# Side-chain replacements in an antibody Fv modelled against a Campylobacter DNA-binding protein

A lone tyrosine, set in a loop beside glutamate-rich helices, marks the site considered here on a DNA-binding protein from Campylobacter. All structures and binding effects below are inferred by computation rather than measured.

Target sequence: MNNEIYFEKTLQSLERQFPKRYSLNRKETASVLGIAVSTLDIRIKEGRDVPTYQKIGSAKNSRLIFTLVSIAEYLTNARQKIC

Starting Fv: VH: QVQLVQSGAEVKKPGASVKVSCKASGYTFTDYKMHWVRQAPGQGLEWMGRIIVKYDKAKYAPRLQDRVTMTRDTSTSTVYMELSSLRSEDTAVYYCARSEELNSMDYWGQGTTVTVSS VL: DVVMTQSPLSLPVTLGQPASISCKSSQSLEDEDGDSYLHWFQQRPGQSPRRLIYKASNRASGVPDRFSGSGSGTDFTLKISRVEAEDVGVYYCMQNMHFPNTFGQGTRLEIK

Modelled complex:
């Protein structure tokens, strides 16, 4: 089932939680997903089961950003797997 | 006052591409989604896809996904729809239409006629 | 794709009389909160479509109160209590519950 309204509601909810934000950092994203930051970091290293993200900055000081839309897409796909 | 003003009519040959623009005014451009809907002569409406302007993130009807691209320019408050590998079946009026999150399209552009003839 | 079936496809109506247009979807358009994501549009001759009703029964701003929508789930109705000359055009239902968004085939309303 391709639930477009669930995606729309999820994105709207994230935008209410993070008003005027475009993206979340690593810690905020882990909190929204309901996982430890260390779990998120492992998944990032393994290249699996994370929202799409961008790296910003130098190799030593890069930071990860996750757009609200990519988080909403991830959560929508995770719901489809359970349902 | 919300306005969506589209680019002018186009005549194209099969195999070419067309890029239609839709300039928005009278509202906060990044707060809304933009849809594209087309209507072949004497036919009904066909949804083509939408772009979430804030994120520059588009989603396309599966029948058109390999040929359509939607982009936006926030500095000019303009959305673009490009359709490639044109066929005579693509002859239609192309509309842009704004929507809020959970609601349907509330304001529509004036339409752009694209004619594909061999 | 969700198929949206309108009936009738052609609707001649006497001026001042009521009109009723049916739209049926191949899948439920109802979410967990009981909202149905079915919308109605009017296209007058030579014009762009305009929104009449959103989420089955909510009249859009500037739409006369002679227009009303009802129904839920898979069966929906647009009613015009007293048809006026300006109501001539084609009426479309559309769903945005399921990807991709889909329209009904349209109902042409004419004054006889």
């Amino acid at each position: 089932m391709n639930n477009e309204i669930y995606f729309e509601k999820t994105l709207q909810s994230l935008e209410r939680q993070f008003p005027k934000r475009y993206s979340l950092n690593r810690k905020e994203t882990a909190s929204v997903l309901g996982i430890a930051v260390s779990t998120l970091d492992i998944r990032i290293k393994e290249g699996r089961d994370v929202p799409t993200y961008q790296k910003i900055g130098s190799a030593k000081n890069s930071r990860l950003i996750f757009t609200l839309v990519s988080i909403a897409e991830y959560l929508t796909n995770a719901r489809q797997k359970i349902c | 006052q919300v306005q969506l003003v589209q680019s002018g009519a186009e005549v194209k040959k099969p195999g070419a591409s067309v890029k239609v623009s839709c300039k928005a005014s009278g509202y906060t451009f990044t707060d809304y989604k933009m849809h594209w809907v087309r209507q072949a002569p004497g036919q009904g409406l066909e949804w083509m896809g939408r772009i979430i302007v804030k994120y520059d993130k588009a989603k396309y009807a599966p029948r058109l996904q390999d040929r359509v691209t939607m982009t936006r320019d926030t500095s000019t408050s303009t959305v673009y729809m490009e359709l490639s590998s044109l066929r005579s079946e693509d002859t239609a009026v192309y509309y842009c239409a704004r929507s809020e999150e959970l609601n349907s399209m509330d304001y529509w552009g004036q339409g752009t006629t694209v004619t594909v003839s061999s | 794709d969700v198929v949206m079936t309108q009936s009738p496809l052609s609707l001649p109506v006497t001026l001042g009389q009521p009109a009723s247009i049916s739209c049926k979807s191949s899948q439920s358009l109802e979410d967990e909160d009981g909202d149905s994501y079915l919308h109605w549009f009017q296209q007058r001759p030579g014009q762009s479509p305009r929104r009449l009703i959103y989420k089955a029964s909510n009249r859009a701003s500037g739409v006369p109160d002679r227009f009303s929508g009802s129904g839920s789930g898979t069966d929906f109705t647009l009613k015009i209590s007293r048809v006026e000359a300006e109501d001539v055009g084609v009426y479309y239902c559309m769903q945005n519950m399921h990807f991709p968004n889909t329209f009904g085939q349209g109902t042409r309303l004419e004054i006889k």

Antibody residues carry HC (heavy chain) or LC (light chain) and are numbered sequentially along each chain; unprefixed residues belong to the target. Each step modifies the template, the best design so far.

## The heavy-chain loops and the Tyr22 patch

Step 1 changes HC lysine 54 to tyrosine, HC tyrosine 55 to valine and LC phenylalanine 99 to leucine. HC Lys54 pairs with Glu15, while HC Tyr55 hydrogen-bonds to Glu15 and covers Leu11, Tyr22, Leu68 and Val69. LC Phe99 bonds to Asn2, backbone to backbone. Applied to the template, these replacements are predicted to disfavor binding and are dropped. HC Tyr54 reaches Tyr22 and Val69, but the polar links to Glu15 and Asn2 disappear, which may explain the loss.

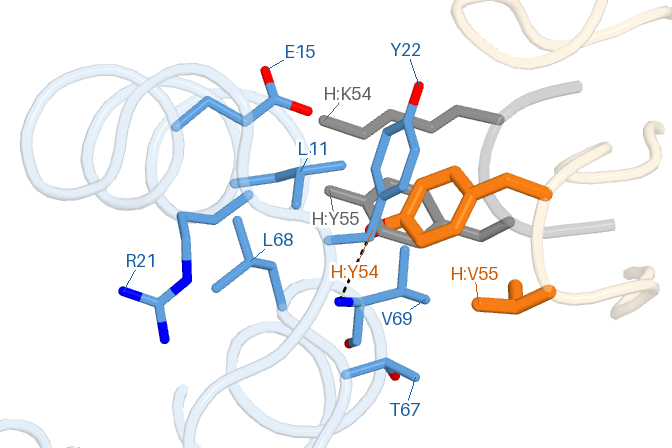
HC tyrosine 55 to valine and HC lysine 54 to tyrosine near Glu15, Tyr22 and Val69, with old side chains gray, new ones orange and target residues blue. Here and below, any dashes link polar atoms that lie close in one sampled model; some don't hold up in repeat predictions, and the text doesn't count them.

Step 2 combines HC tyrosine 55 to valine with HC leucine 102 to isoleucine and LC glutamate 32 to isoleucine. HC Tyr55 covers the Tyr22 patch, HC Leu102 lies against Glu8 and Lys9, and LC Glu32 grazes Lys9. Following these replacements, the target is expected to be bound far worse than by the template. No reliable arrangement of the complex emerges, so contacts cannot supply a reason.

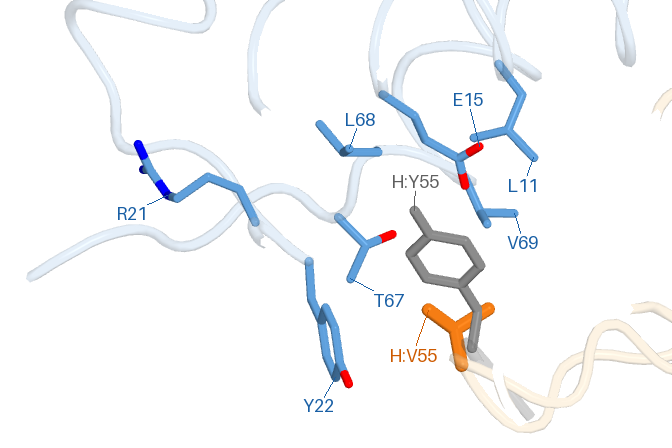
HC tyrosine 55 to valine, with Leu11, Glu15, Tyr22 and Val69.

## The N terminus and the Glu73 helix

Step 3 changes LC histidine 98, which rests on Met1, to asparagine. This form performs better than the template in the prediction and succeeds it. The asparagine only brushes Asn2, Asn3 and Glu4, but neighboring LC Met97 gains a main-chain hydrogen bond with Ile5. The smaller residue probably lets the loop settle against the target backbone.

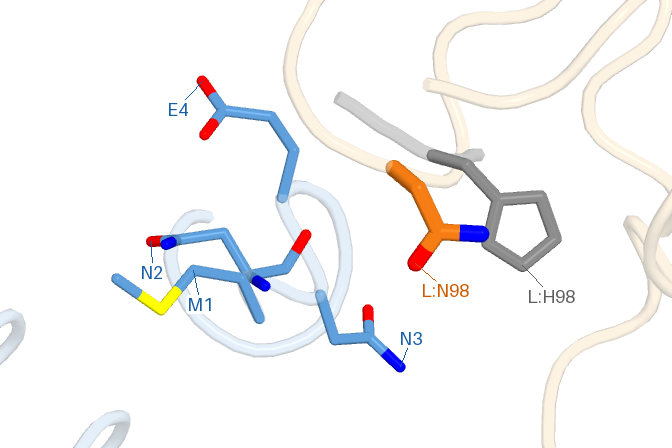
LC histidine 98 to asparagine beside Met1 through Glu4.

Step 4 changes HC lysine 54 and HC lysine 57 to arginine, and LC phenylalanine 99 to serine. The lysines pair with Glu15 and Glu73 respectively, and the phenylalanine contacts Asn2. In computed binding, this set outperforms the template and is carried forward. HC Arg57 keeps the salt bridge and adds a hydrogen bond to Ser70, LC Ser99 keeps the Asn2 backbone bond, and HC Arg54 makes little contact. The broader bonding reach of HC Arg57 may contribute, as may a new salt bridge from LC Glu32 to Lys9.

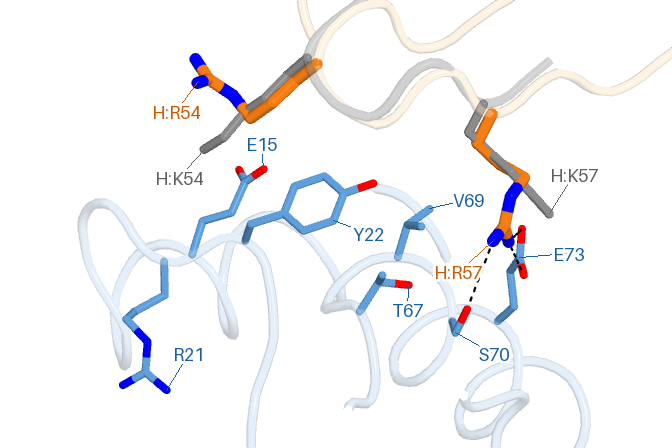
HC lysines 54 and 57 to arginine, with Glu15, Ser70 and Glu73.

Step 5 changes LC tyrosine 37 to tryptophan, LC methionine 97 to leucine and LC serine 99 to glutamine. The first two old residues lie against Ile5, and the serine bonds to Asn2. The variant is predicted to bind worse and is discarded. LC Gln99 engages Glu4, but the backbone bonds to Asn2 and Ile5 vanish, suggesting a poorer fit along the N terminus.

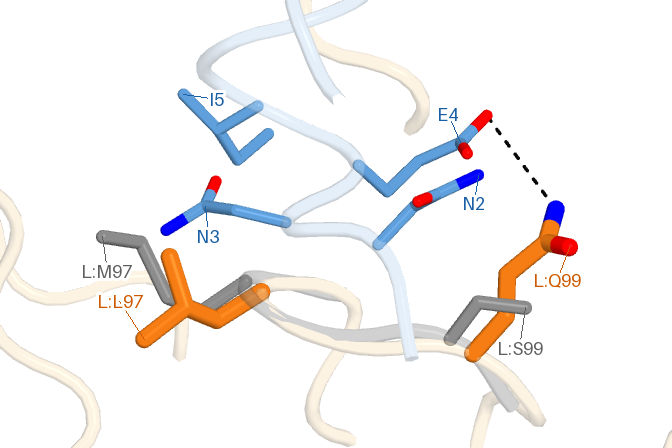
LC methionine 97 to leucine and LC serine 99 to glutamine beside Asn2 through Ile5.

## The helix from Glu4 to Glu15

Step 6 changes HC valine 53 to isoleucine, HC serine 99 to lysine and LC tyrosine 37 to tryptophan. Only the tyrosine has a steady partner, Ile5. Modelling indicates that the interface stays about as strong, and the template stands. HC Lys99 pairs with Glu8 and LC Trp37 still meets Ile5, but HC Leu102 loses contacts with both target residues, perhaps cancelling any gain.

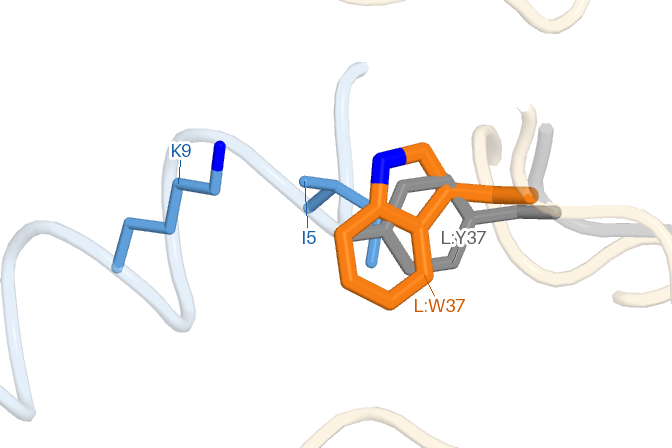
LC tyrosine 37 to tryptophan, with Ile5 and Lys9.

Step 7 isolates HC serine 99 to lysine, at a position without steady target contact. Applied to the template, it is predicted to be roughly binding-neutral and is not kept. The Glu8 salt bridge forms again, possibly offset by the loss of the HC Leu102 backbone bond to Glu8 and the LC Glu32 bridge to Lys9.

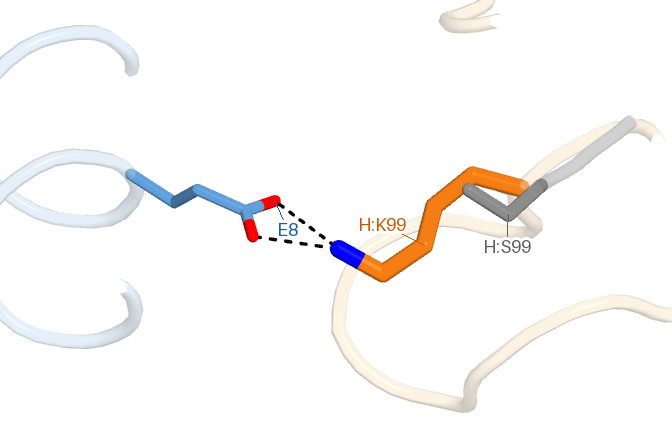
HC serine 99 to lysine beside Glu8.

Step 8 changes HC arginine 54, HC glutamate 101 and LC asparagine 98 to aspartate. In the template, these respectively skim Glu15 and Tyr22, hydrogen-bond to Gln12 and touch Asn2. After these replacements, the target is expected to be bound far worse. HC Asp101 sits near Glu8, and HC Tyr55 loses its bond to Glu15. Added negative charge facing an acidic helix is a likely cause.

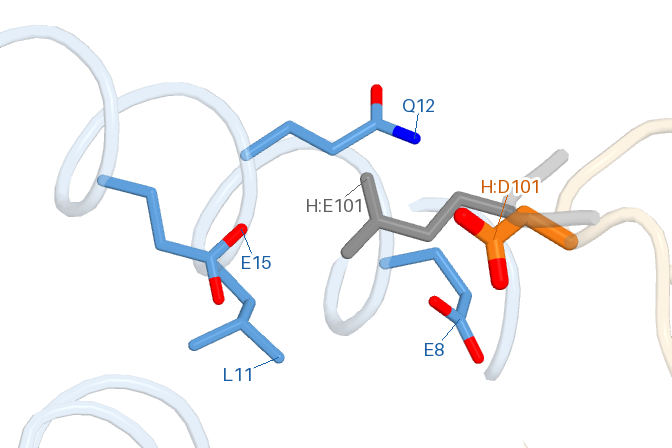
HC glutamate 101 to aspartate, with Glu8, Gln12 and Glu15.

Step 9 changes HC lysine 33 and HC glutamate 101 to leucine, and LC serine 99 to phenylalanine. The old residues bond to Glu8, Gln12 and Asn2 respectively. This form performs on a par with the template in the model and is not adopted. HC Leu101 lies across Glu8, Leu11 and Gln12; this packing, with less repulsion from Glu15, may compensate for the lost Glu8 salt bridge.

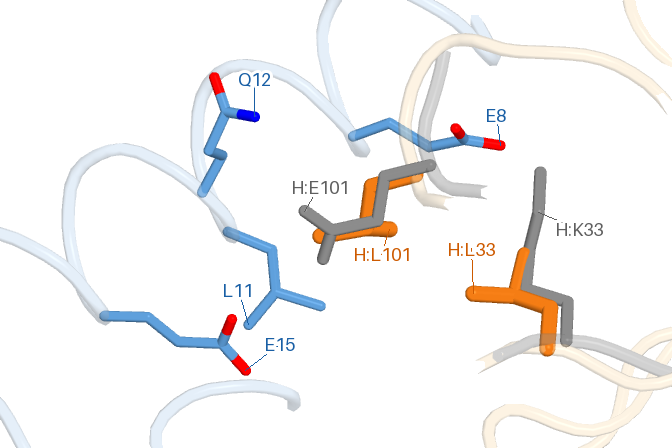
HC glutamate 101 and HC lysine 33 to leucine, with Glu8, Leu11 and Gln12.

Step 10 changes HC arginine 50 to methionine, LC methionine 97 to leucine and LC asparagine 98 to histidine. HC Arg50 pairs with Glu4, LC Met97 bonds to the backbone of Glu4 and Ile5, and LC Asn98 touches Asn2. In computed binding, the set underperforms the template by a wide margin. The salt bridge and those backbone bonds are gone, probably loosening the hold on the start of the helix.

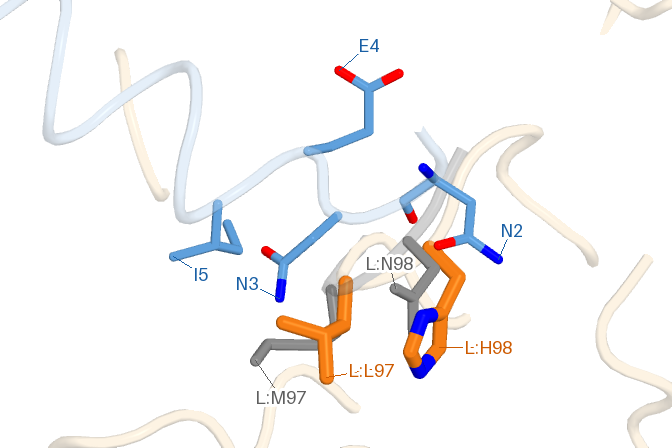
LC methionine 97 to leucine and LC asparagine 98 to histidine beside Asn2 through Ile5.

Step 11 changes HC lysine 33 to tryptophan, HC serine 99 to lysine and LC tyrosine 37 to tryptophan. HC Lys33 pairs with Glu8, HC Ser99 lacks a steady partner, and LC Tyr37 meets Ile5. The variant is predicted to bind better and becomes the template. HC Trp33 covers Phe7 and Glu8, HC Lys99 takes over the salt bridge, and LC Glu32 pairs with Arg79. Since the latter two replacements bring no gain in step 6, the benefit plausibly comes from adding an aromatic surface while Glu8 keeps a positive partner, although HC Trp33 is never tested alone.

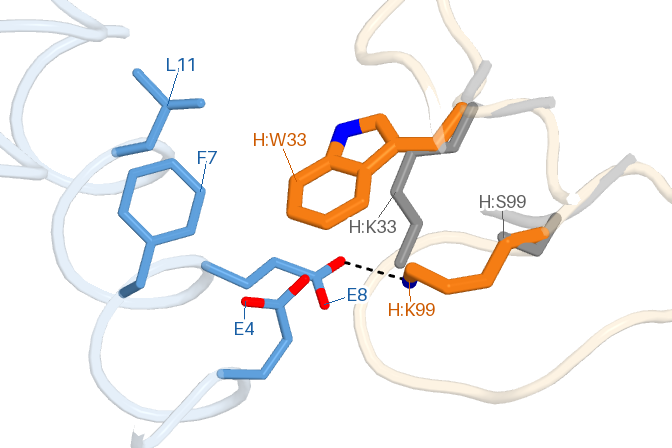
HC lysine 33 to tryptophan and HC serine 99 to lysine, with Phe7 and Glu8.

## The surfaces around Val69 and Gln12

Step 12 changes HC tyrosine 55 to histidine, HC arginine 57 to lysine and HC glutamate 100 to aspartate. The tyrosine covers the Tyr22 patch, the arginine bonds to Ser70 and Glu73, and the glutamate grazes Glu8. Modelling leaves the strength of the interface about the same, so the template stays. Histidine, also a polar aromatic, preserves most of the packing and the Glu15 hydrogen bond, which may explain the tolerance. The Ser70 and Glu73 bonds are lost without evident net cost.

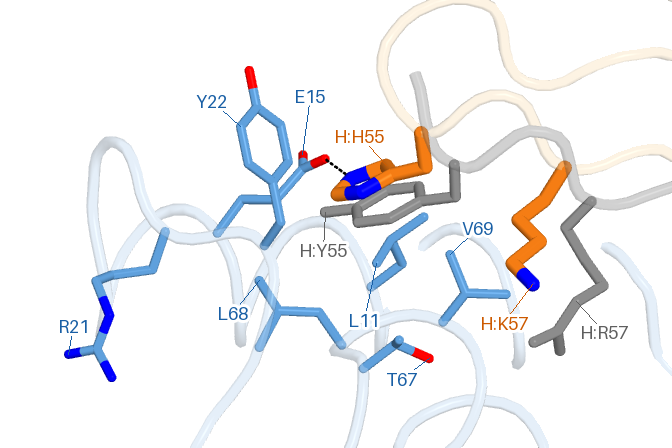
HC tyrosine 55 to histidine and HC arginine 57 to lysine, with Glu15, Tyr22 and Val69.

Step 13 changes HC arginine 50 to leucine, HC arginine 57 to isoleucine and HC glutamate 101 to serine. Their polar partners include Glu4, Glu73 and Gln12 respectively. Applied to the template, the set is predicted to disfavor binding. Serine keeps the Gln12 bond and HC Lys59 picks up Glu73, leaving the lost Glu4 salt bridge as a likely cause, along with a lost backbone bond to Ile5.

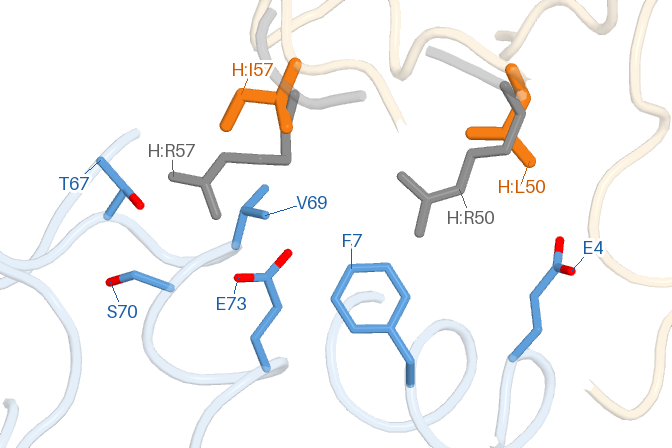
HC arginine 57 to isoleucine and HC arginine 50 to leucine, with Glu4, Val69 and Glu73.

Step 14 changes HC glutamate 101, which hydrogen-bonds to Gln12, to histidine. Following this replacement, the target is expected to be bound about as well as by the template, which is retained. The histidine merely brushes Glu8, suggesting that the Gln12 bond matters little.

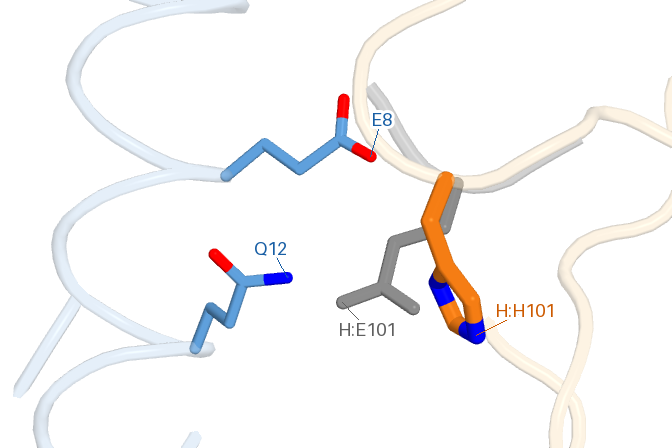
HC glutamate 101 to histidine, with Glu8 and Gln12.

Step 15 changes HC tyrosine 55 to isoleucine, LC tryptophan 37 to phenylalanine and LC asparagine 98 to threonine. The old residues respectively cover the Tyr22 patch, meet Ile5 and skim Asn2 through Glu4. This form performs far worse than the template in the prediction. HC Ile55 retains Tyr22 and Val69 but loses Leu11, Glu15 and Leu68. That is a plausible cause, though the light-chain replacements may share in it.

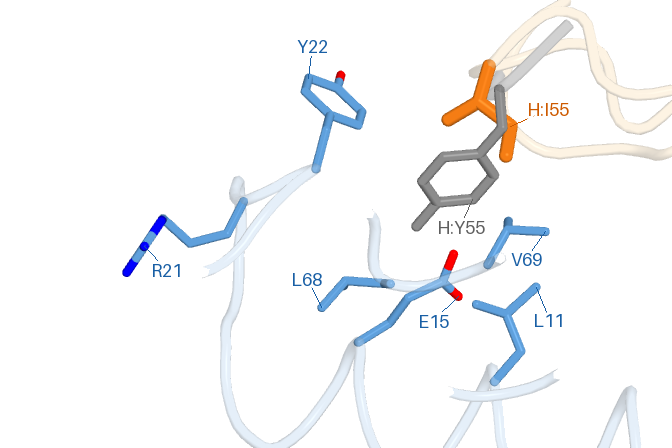
HC tyrosine 55 to isoleucine, with Leu11, Glu15, Tyr22 and Leu68.

## The whole interface

The best design is that of step 11, which also carries the replacements of steps 3 and 4. It is predicted to bind far better than the starting Fv, with a confidently modelled interface.

Final Fv: VH: QVQLVQSGAEVKKPGASVKVSCKASGYTFTDYWMHWVRQAPGQGLEWMGRIIVRYDRAKYAPRLQDRVTMTRDTSTSTVYMELSSLRSEDTAVYYCARKEELNSMDYWGQGTTVTVSS VL: DVVMTQSPLSLPVTLGQPASISCKSSQSLEDEDGDSWLHWFQQRPGQSPRRLIYKASNRASGVPDRFSGSGSGTDFTLKISRVEAEDVGVYYCMQNMNSPNTFGQGTRLEIK

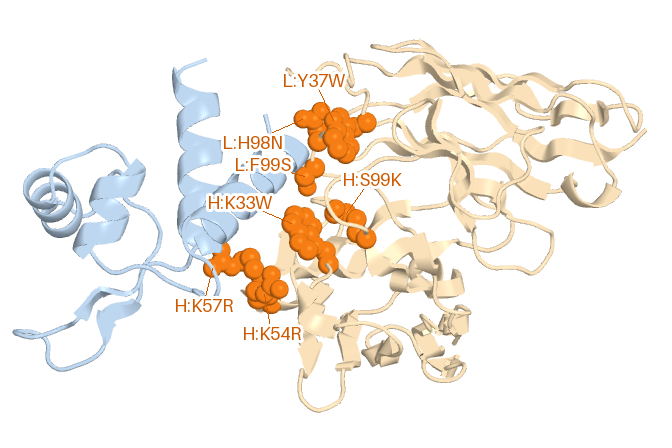
The final complex, with the target pale blue, the binder pale orange and side chains that differ from the start as orange spheres.

The predictions favor a binder that meets this target's glutamates with positive charge, notably HC Arg50 at Glu4 and HC Lys99 at Glu8, with HC Trp33 alongside on Phe7. At HC 55 they favor an aromatic ring that can hydrogen-bond to Glu15, either tyrosine or histidine. Along the N terminus, they favor LC Met97, LC Asn98 and LC Ser99, a combination that preserves backbone pairing. An aromatic at LC 37 covers Ile5, and LC Asp31 and LC Asp33 pair with Lys9, though the need for these features is untested. HC 101 tolerates leucine or histidine.

The features to avoid, each seen only alongside other replacements, are branched aliphatic residues at HC 55, uncharged residues at HC 50, leucine at LC 97 and extra negative charge facing the acidic helix.